Nanobody replacements against a gammaproteobacterial STAS domain protein

A loop phenylalanine marks this site on a STAS domain-containing protein from Gammaproteobacteria. Around it lie a serine, several acidic side chains and helices bearing nonpolar residues. The binder is a nanobody, numbered sequentially along its chain. All structures and effects described here come from computation, not from experiment.

Target sequence: MSGARIVKRQQDELRVEGDLVFETVGPLLSEGVSLFGGGSRITIDLAGVGAIDSAGVALLLEWLSRARERGCSIAFRDVPDALWRIARLSNLDSLLPVAD

Starting nanobody: QVQLQESGGGLVEAGGSLRLSCLGSGLASSFLPVGWFRQAPGKEREFVASILLSVGYTNYADSVKGRFTISRDNAKNTVYLQMSSLKPEDTAVYYCAGLRRTGRNVWGQGTQVTVSS

Co-folded model of the target and the binder:
């Protein structure tokens, strides 16, 4: 676990902790998708995220794609400033549906 | 099933330049990001650079910022690492790696870069 994990806080709320980088995101991809149920709405809290690189961005985009395939709505909370900068530079305005 | 193959390594004098290539069939459709890593003898493998293939977003290790540039040519299914101002401490086997949509990392076999003083 080189610094990344998913913590289930409530039925409809997950928290991500640790660095979202090339070495850490692979296992989180399928683990997160396993929690996406049809008809559900899930908030993903990013307040615990540390460093993030292009693999971390790819994780979040893939989660959005996989949730959509399963009829699951996901939204992100407490998005780190680094992610906002990546989204703006990449013209990915819909990258991060935001909760609250 | 999809494999990554590095090329372009070799011996170069300090201050010189080298361009590495990472080739993968269907690279942009098979991988989310692609990255370069390196490993010197007796040391742990370390991150060098990565690129998110869909949008071209790049990241670099502090030790190579300003000297190395990662880029892509999706039509050629290739990711490049342009290395400039090479130092002896850049000597290592350089690996290309890609993250599949399944969450699995795929690694190439590596290409040796040796920087002489």
């Amino acid at each position: 676990m080189s610094g990344a994990r998913i913590v289930k806080r409530q039925q409809d709320e997950l928290r991500v902790e640790g660095d979202l980088v090339f070495e850490t995101v692979g296992p989180l991809l399928s683990e997160g998708v396993s929690l996406f149920g049809g008809g559900s709405r899930i908030t993903i809290d990013l307040a615990g995220v540390g460093a993030i690189d292009s693999a971390g961005v790819a994780l979040l985009l893939e989660w959005l794609s996989r949730a959509r395939e399963r009829g699951c709505s996901i939204a992100f909370r407490d998005v780190p400033d680094a992610l906002w900068r990546i989204a703006r530079l990449s013209n990915l305005d819909s990258l991060l549906p935001v909760a609250d | 099933q999809v494999q990554l193959q590095e090329s372009g390594g070799g011996l170069v004098e300090a201050g010189g330049s080298l361009r590495l290539s990472c080739l993968g069939s269907g690279l942009a459709s098979s991988f989310l990001p692609v990255g370069w890593f390196r490993q010197a003898p007796g040391k742990e493998r370390e991150f060098v650079a990565s690129i998110l293939l869909s949008v071209g977003y790049t990241n670099y290790a502090d030790s190579v910022k300003g000297r190395f540039t990662i880029s892509r040519d999706n039509a050629k299914n290739t990711v490049y690492l342009q290395m400039s101002s090479l130092k002896p401490e850049d000597t290592a086997v350089y690996y290309c790696a890609g993250l599949r949509r399944t969450g699995r990392n795929v690694w190439g076999q590596g290409t040796q870069v040796t920087v002489s003083s």

At the start, binder P33, F37 and A97 lie against target F22. The binder's CDR2 loop covers the region around target S54, and R101 in CDR3 forms a salt bridge with target E62. Each step modifies the parent sequence, meaning the best design so far, and only improvements are carried forward.

Step 1. Against the parent sequence, S50D+V55S is computed to be negative for binding. In the parent's CDR2, S50 hydrogen-bonds to target S54 and V55 rests on target L92, but the variant has no reliable pose. A carboxylate near target D53 and the loss of a nonpolar contact could each be responsible.

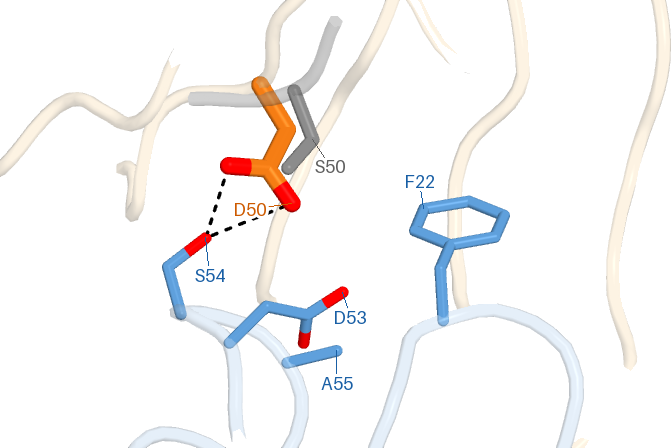
S50D near target F22, D53 and S54, with the old side chain gray, the new one orange and target residues blue. Throughout, dashed lines are the polar contacts of just the one model drawn; the description keeps to bonds found in a majority of the models.

Step 2. The predicted outcome of Y57H is a less stable complex. Binder Y57 in CDR2 lies against target S54 and I86, whereas the histidine variant cannot be placed with confidence. The smaller, more polar ring probably covers I86 less well.

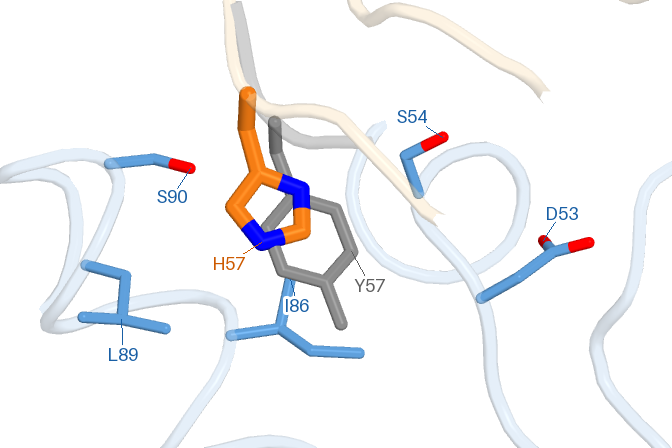
Y57H beside target S54, I86 and L89.

Step 3. The A97Q+T102Q replacements severely compromise predicted affinity. In CDR3, A97 contacts target F22 and T102 only grazes target R66. No dependable pose emerges, though a polar amide beside the F22 ring is a plausible cause.

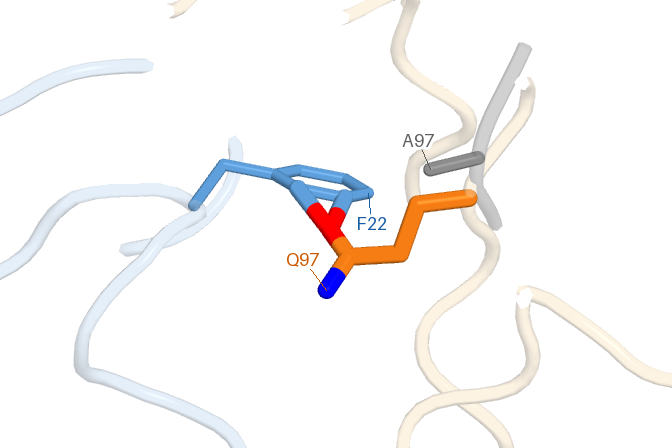
A97Q beside target F22.

Step 4. P33A+N59T produces tighter modelled binding and becomes the parent sequence. In CDR1, A33 keeps proline's contact with target F22 but gives up target A55. In CDR2, T59 preserves asparagine's packing on target D53 and its hydrogen bond to the target S54 backbone. Binder S50 and L99 now reach F22, and L99 also meets target V25. This suggests a closer overall fit, which cannot be assigned to either replacement alone.

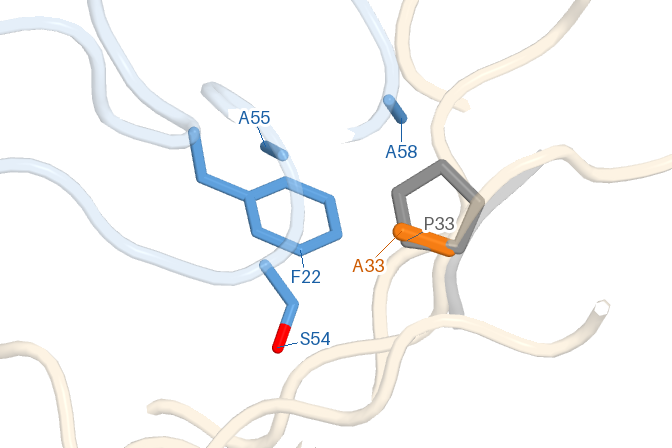
P33A among target F22, S54, A55 and A58.

Step 5. L32Y+A97V is computed to be strongly negative for binding. The parent's L32, in CDR1, sits against target A58 and E62, while A97 by now only brushes target F22. The variant has no convincing pose. Tyrosine may crowd the helix, but valine's part is unresolved.

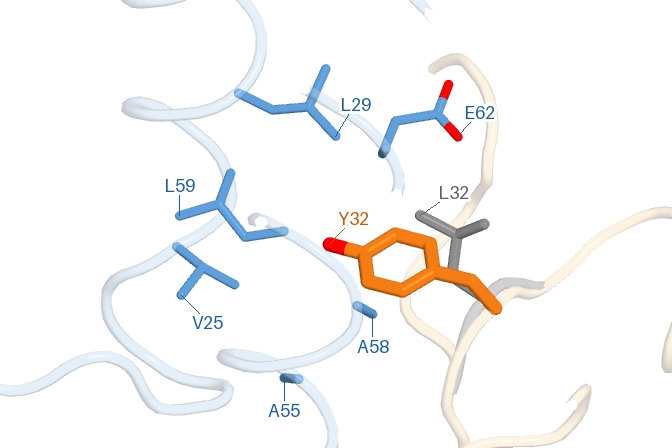
L32Y laid onto the parent's pose, near target L29, A58 and E62.

Step 6. A33S+T102N leaves the predicted stability of the complex about unchanged, so the parent sequence stays. Binder residue 33 trades target F22 for A55, N102 stays as marginal to target R66 as threonine was, and binder V55 loses target L92. A small polar side chain seems tolerable at 33.

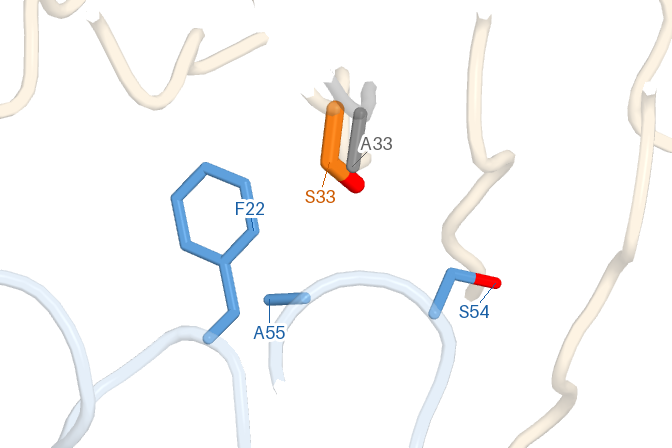
A33S near target F22, S54 and A55.

Step 7. The A97I replacement boosts predicted affinity and enters the parent sequence. Isoleucine packs against target F22, which alanine scarcely reached, probably filling space beside the ring with nonpolar surface. Elsewhere, binder A33 gains target S54 and framework F47 gains target D53. Binder S50 forms a hydrogen bond to the target S54 backbone as T59 loses its own.

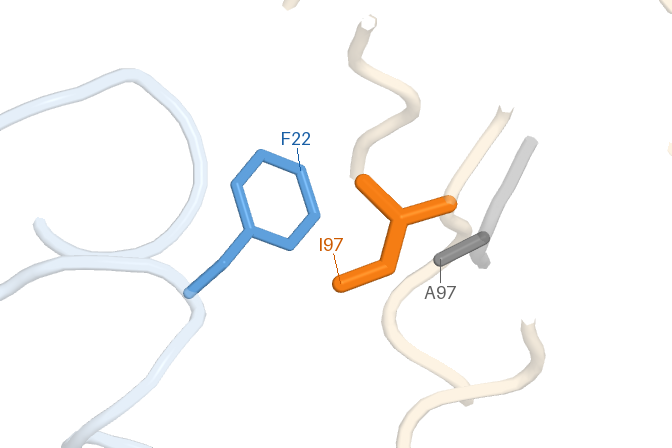
A97I beside target F22.

Step 8. I97M+R101I produces much looser modelled binding, with no trustworthy pose. The parent's I97 meets target F22, and its R101 makes a salt bridge to target E62 and a backbone hydrogen bond to target R66. Isoleucine cannot pair with E62, and flexible methionine may fit F22 less well.

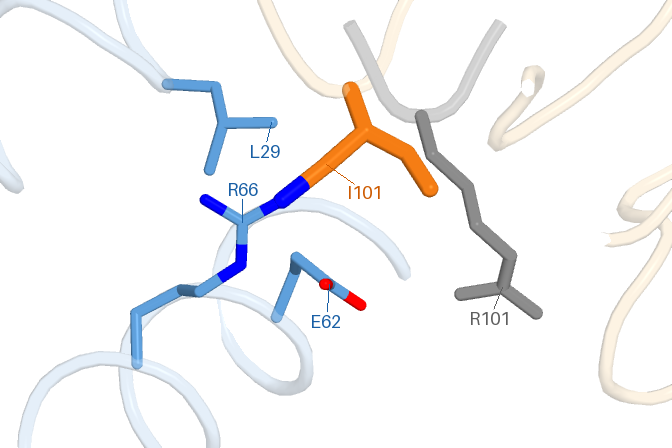
R101I near target L29, E62 and R66.

Step 9. Relative to the parent sequence, L32F+I97L is computed to be heavily negative for binding. Binder L32 fits against target A58 and E62, and I97 against target F22, but the variant's pose is uncertain. Both positions remain nonpolar, so shape or bulk is the likelier problem.

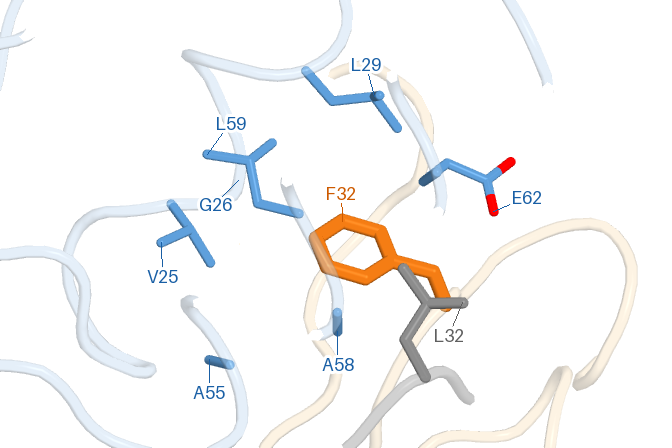
L32F near target V25, L29, A58 and E62.

Step 10. The predicted outcome of L32I+R101Y is a greatly destabilized complex, without a credible pose. Isoleucine moves the branch point of the side chain facing target A58 and E62, while tyrosine removes the charge that pairs with E62. Either could account for the result.

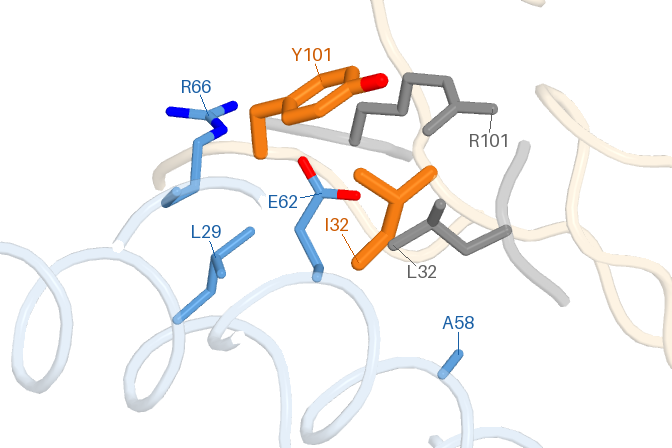
R101Y and L32I near target L29, A58, E62 and R66.

Step 11. The G98K+R101W replacements sharply compromise predicted affinity. In CDR3, K98 hardly touches target F22, like the glycine before it. W101 spreads over target V25, L29, A58, L59 and E62, but the salt bridge and the bond to target R66 are gone. Broad nonpolar contact may be a poor exchange for these, although lysine could also strain the loop.

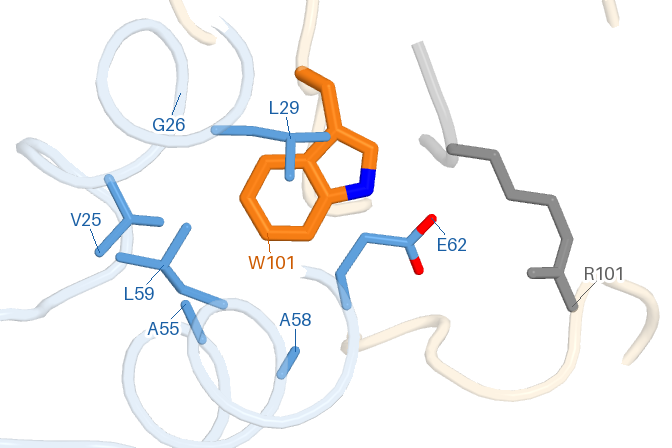
R101W among target V25, L29, A58 and E62, with the old binder laid onto the new pose.

Step 12. V34M+V55Y produces tighter modelled binding and is adopted as the parent sequence. Binder V55 reached only target L92, whereas Y55 lies across target L61, L92 and L95, a leucine patch suited to a broad ring. M34 in CDR1 remains as peripheral to target F22 as valine was. Tyrosine is thus the likelier contributor, though it is not tested alone.

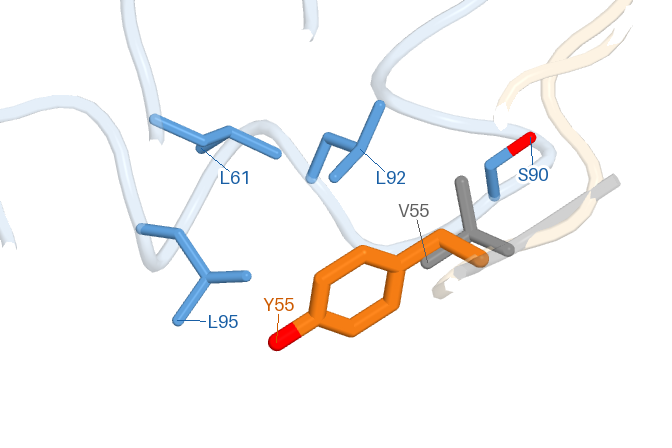
V55Y beside target L61, L92 and L95.

Step 13. T59I is computed to be negative for binding. Isoleucine still contacts target D53, but binder Y57 loses its backbone hydrogen bond to target S54 and its packing on target S54 and V57. A larger, wholly nonpolar side chain beside the aspartate may displace this stretch of CDR2.

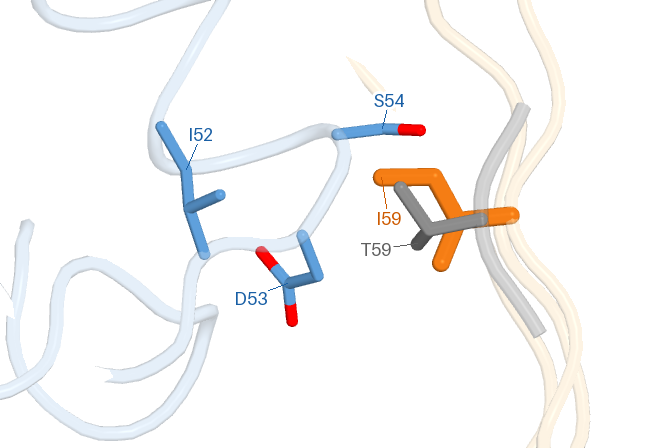
T59I near target I52, D53 and S54.

Step 14. The predicted outcome of S50K is a far less stable complex. Binder S50 nestles against target F22 and S54, hydrogen-bonding to both the side chain and the backbone of S54. The lysine variant finds no reliable pose, probably because so long a side chain has no room here.

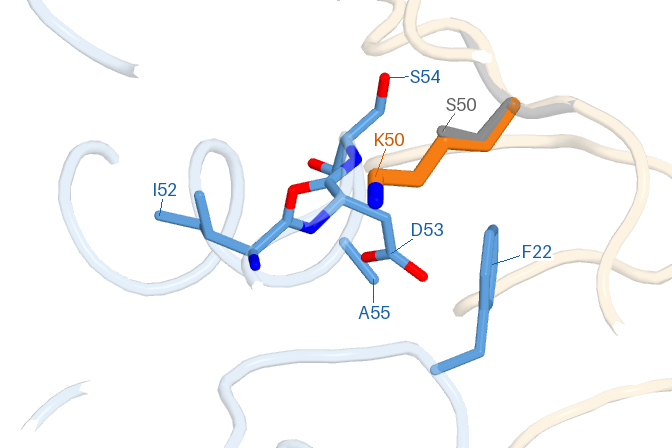
S50K laid onto the parent's pose, near target F22, D53 and S54.

Step 15. The A33L+S54A replacements in the binder badly compromise predicted affinity. L33 adds target A55 to alanine's contacts with target F22 and S54. The binder's own residue 54, in CDR2, loses its faint touch on target L61. Binder L32 leaves target A58, F47 leaves target D53, and S50 loses its backbone bond to target S54, suggesting that leucine wedges the surfaces apart.

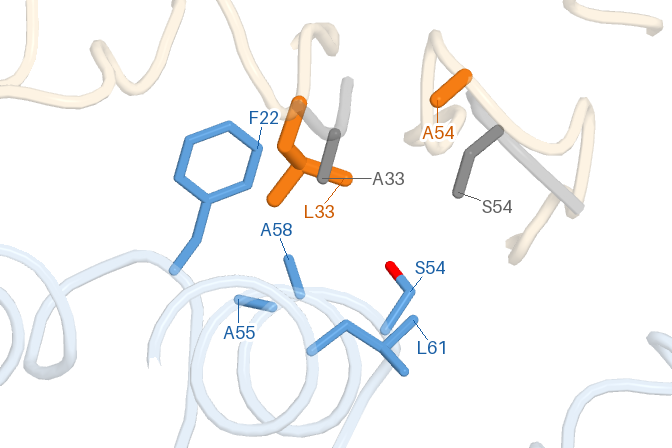
Binder A33L and S54A near target F22, S54, A55 and L61.

Step 16. M34V+I97A, which restores two starting residues, produces looser modelled binding. Residue 34 stays marginal, and A97 still contacts target F22 with a smaller side chain. Binder N105 gains F22 and T59 regains its bond to the target S54 backbone, but A33 loses contact with target S54, and I51 and L52 lose their backbone bonds to it. This agrees with the benefit of isoleucine in step 7.

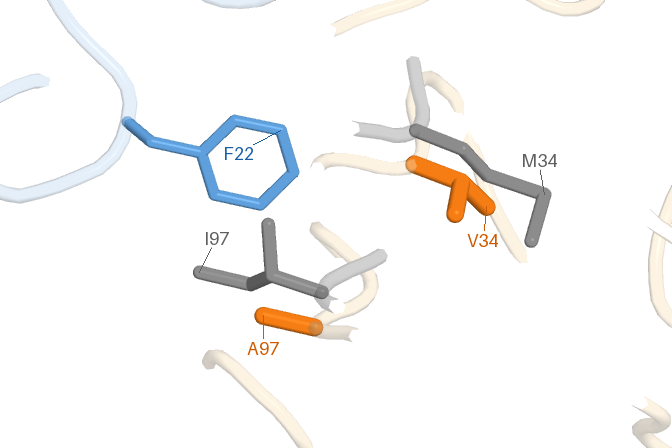
I97A and M34V near target F22.

Step 17. Y57W+I97Y is computed to be strongly negative for binding, and its pose is unresolved. The parent's Y57 fits among target S54, V57, I86 and L92, and I97 sits against target F22. Both replacements add bulk and may overfill these spaces.

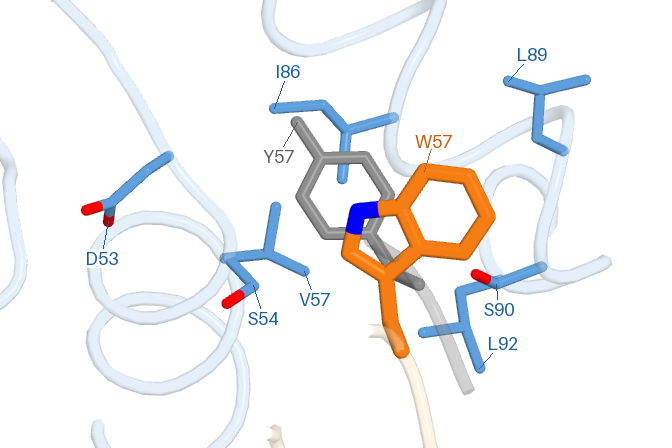
Y57W near target S54, V57, I86 and L92.

Step 18. The predicted outcome of S50N+L52S is a severely destabilized complex with no dependable pose. In the parent's CDR2, both residues hydrogen-bond to target S54, and L52 also covers target A58 and L92. Asparagine may crowd the bonding network, while serine gives up that nonpolar cover.

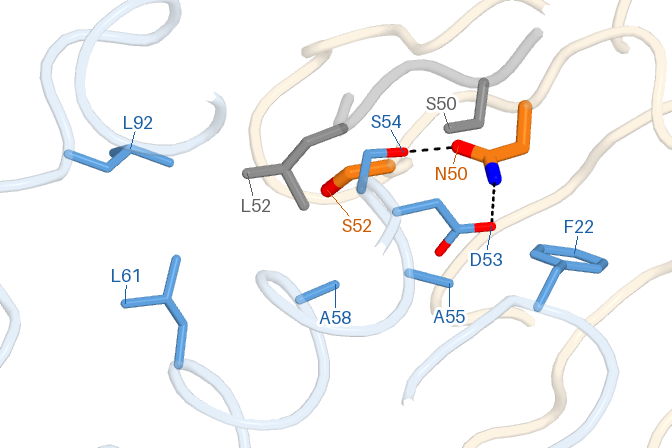
S50N and L52S near target F22, S54, A58 and L92.

The best design is the one from step 12, carrying P33A+V34M+V55Y+N59T+A97I. Its predicted binding is far better than that of the start, and its interface is modelled with confidence.

Final nanobody: QVQLQESGGGLVEAGGSLRLSCLGSGLASSFLAMGWFRQAPGKEREFVASILLSYGYTTYADSVKGRFTISRDNAKNTVYLQMSSLKPEDTAVYYCIGLRRTGRNVWGQGTQVTVSS

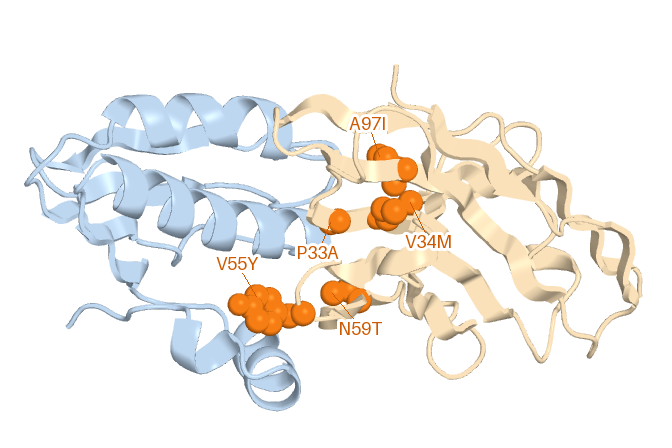
The final complex, with the target pale blue, the binder pale orange and side chains that differ from the start as orange spheres.

The predictions favor a binder that surrounds target F22 with closely fitting nonpolar side chains: I97, F37 and L99, with a small residue at 33. Target S54 wants a compact serine at binder position 50 and backbone hydrogen bonds from I51, L52 and Y57. Beside it, target D53 is better served by threonine than isoleucine at 59. The nonpolar surface from target V57 and I86 to L61, L92 and L95 suits binder L52 and tyrosines at 55 and 57. Target E62 appears to prefer L32 alongside it and the positive charge of R101, which also pairs with target E69 in the final model.

The predictions argue against larger or charged residues at binder position 50, histidine at 57, bulk at 33, aromatic residues at 32 or 97, and loss of the charge at 101. Apart from S50K, Y57H and T59I, these cautions rest on paired replacements and are less certain.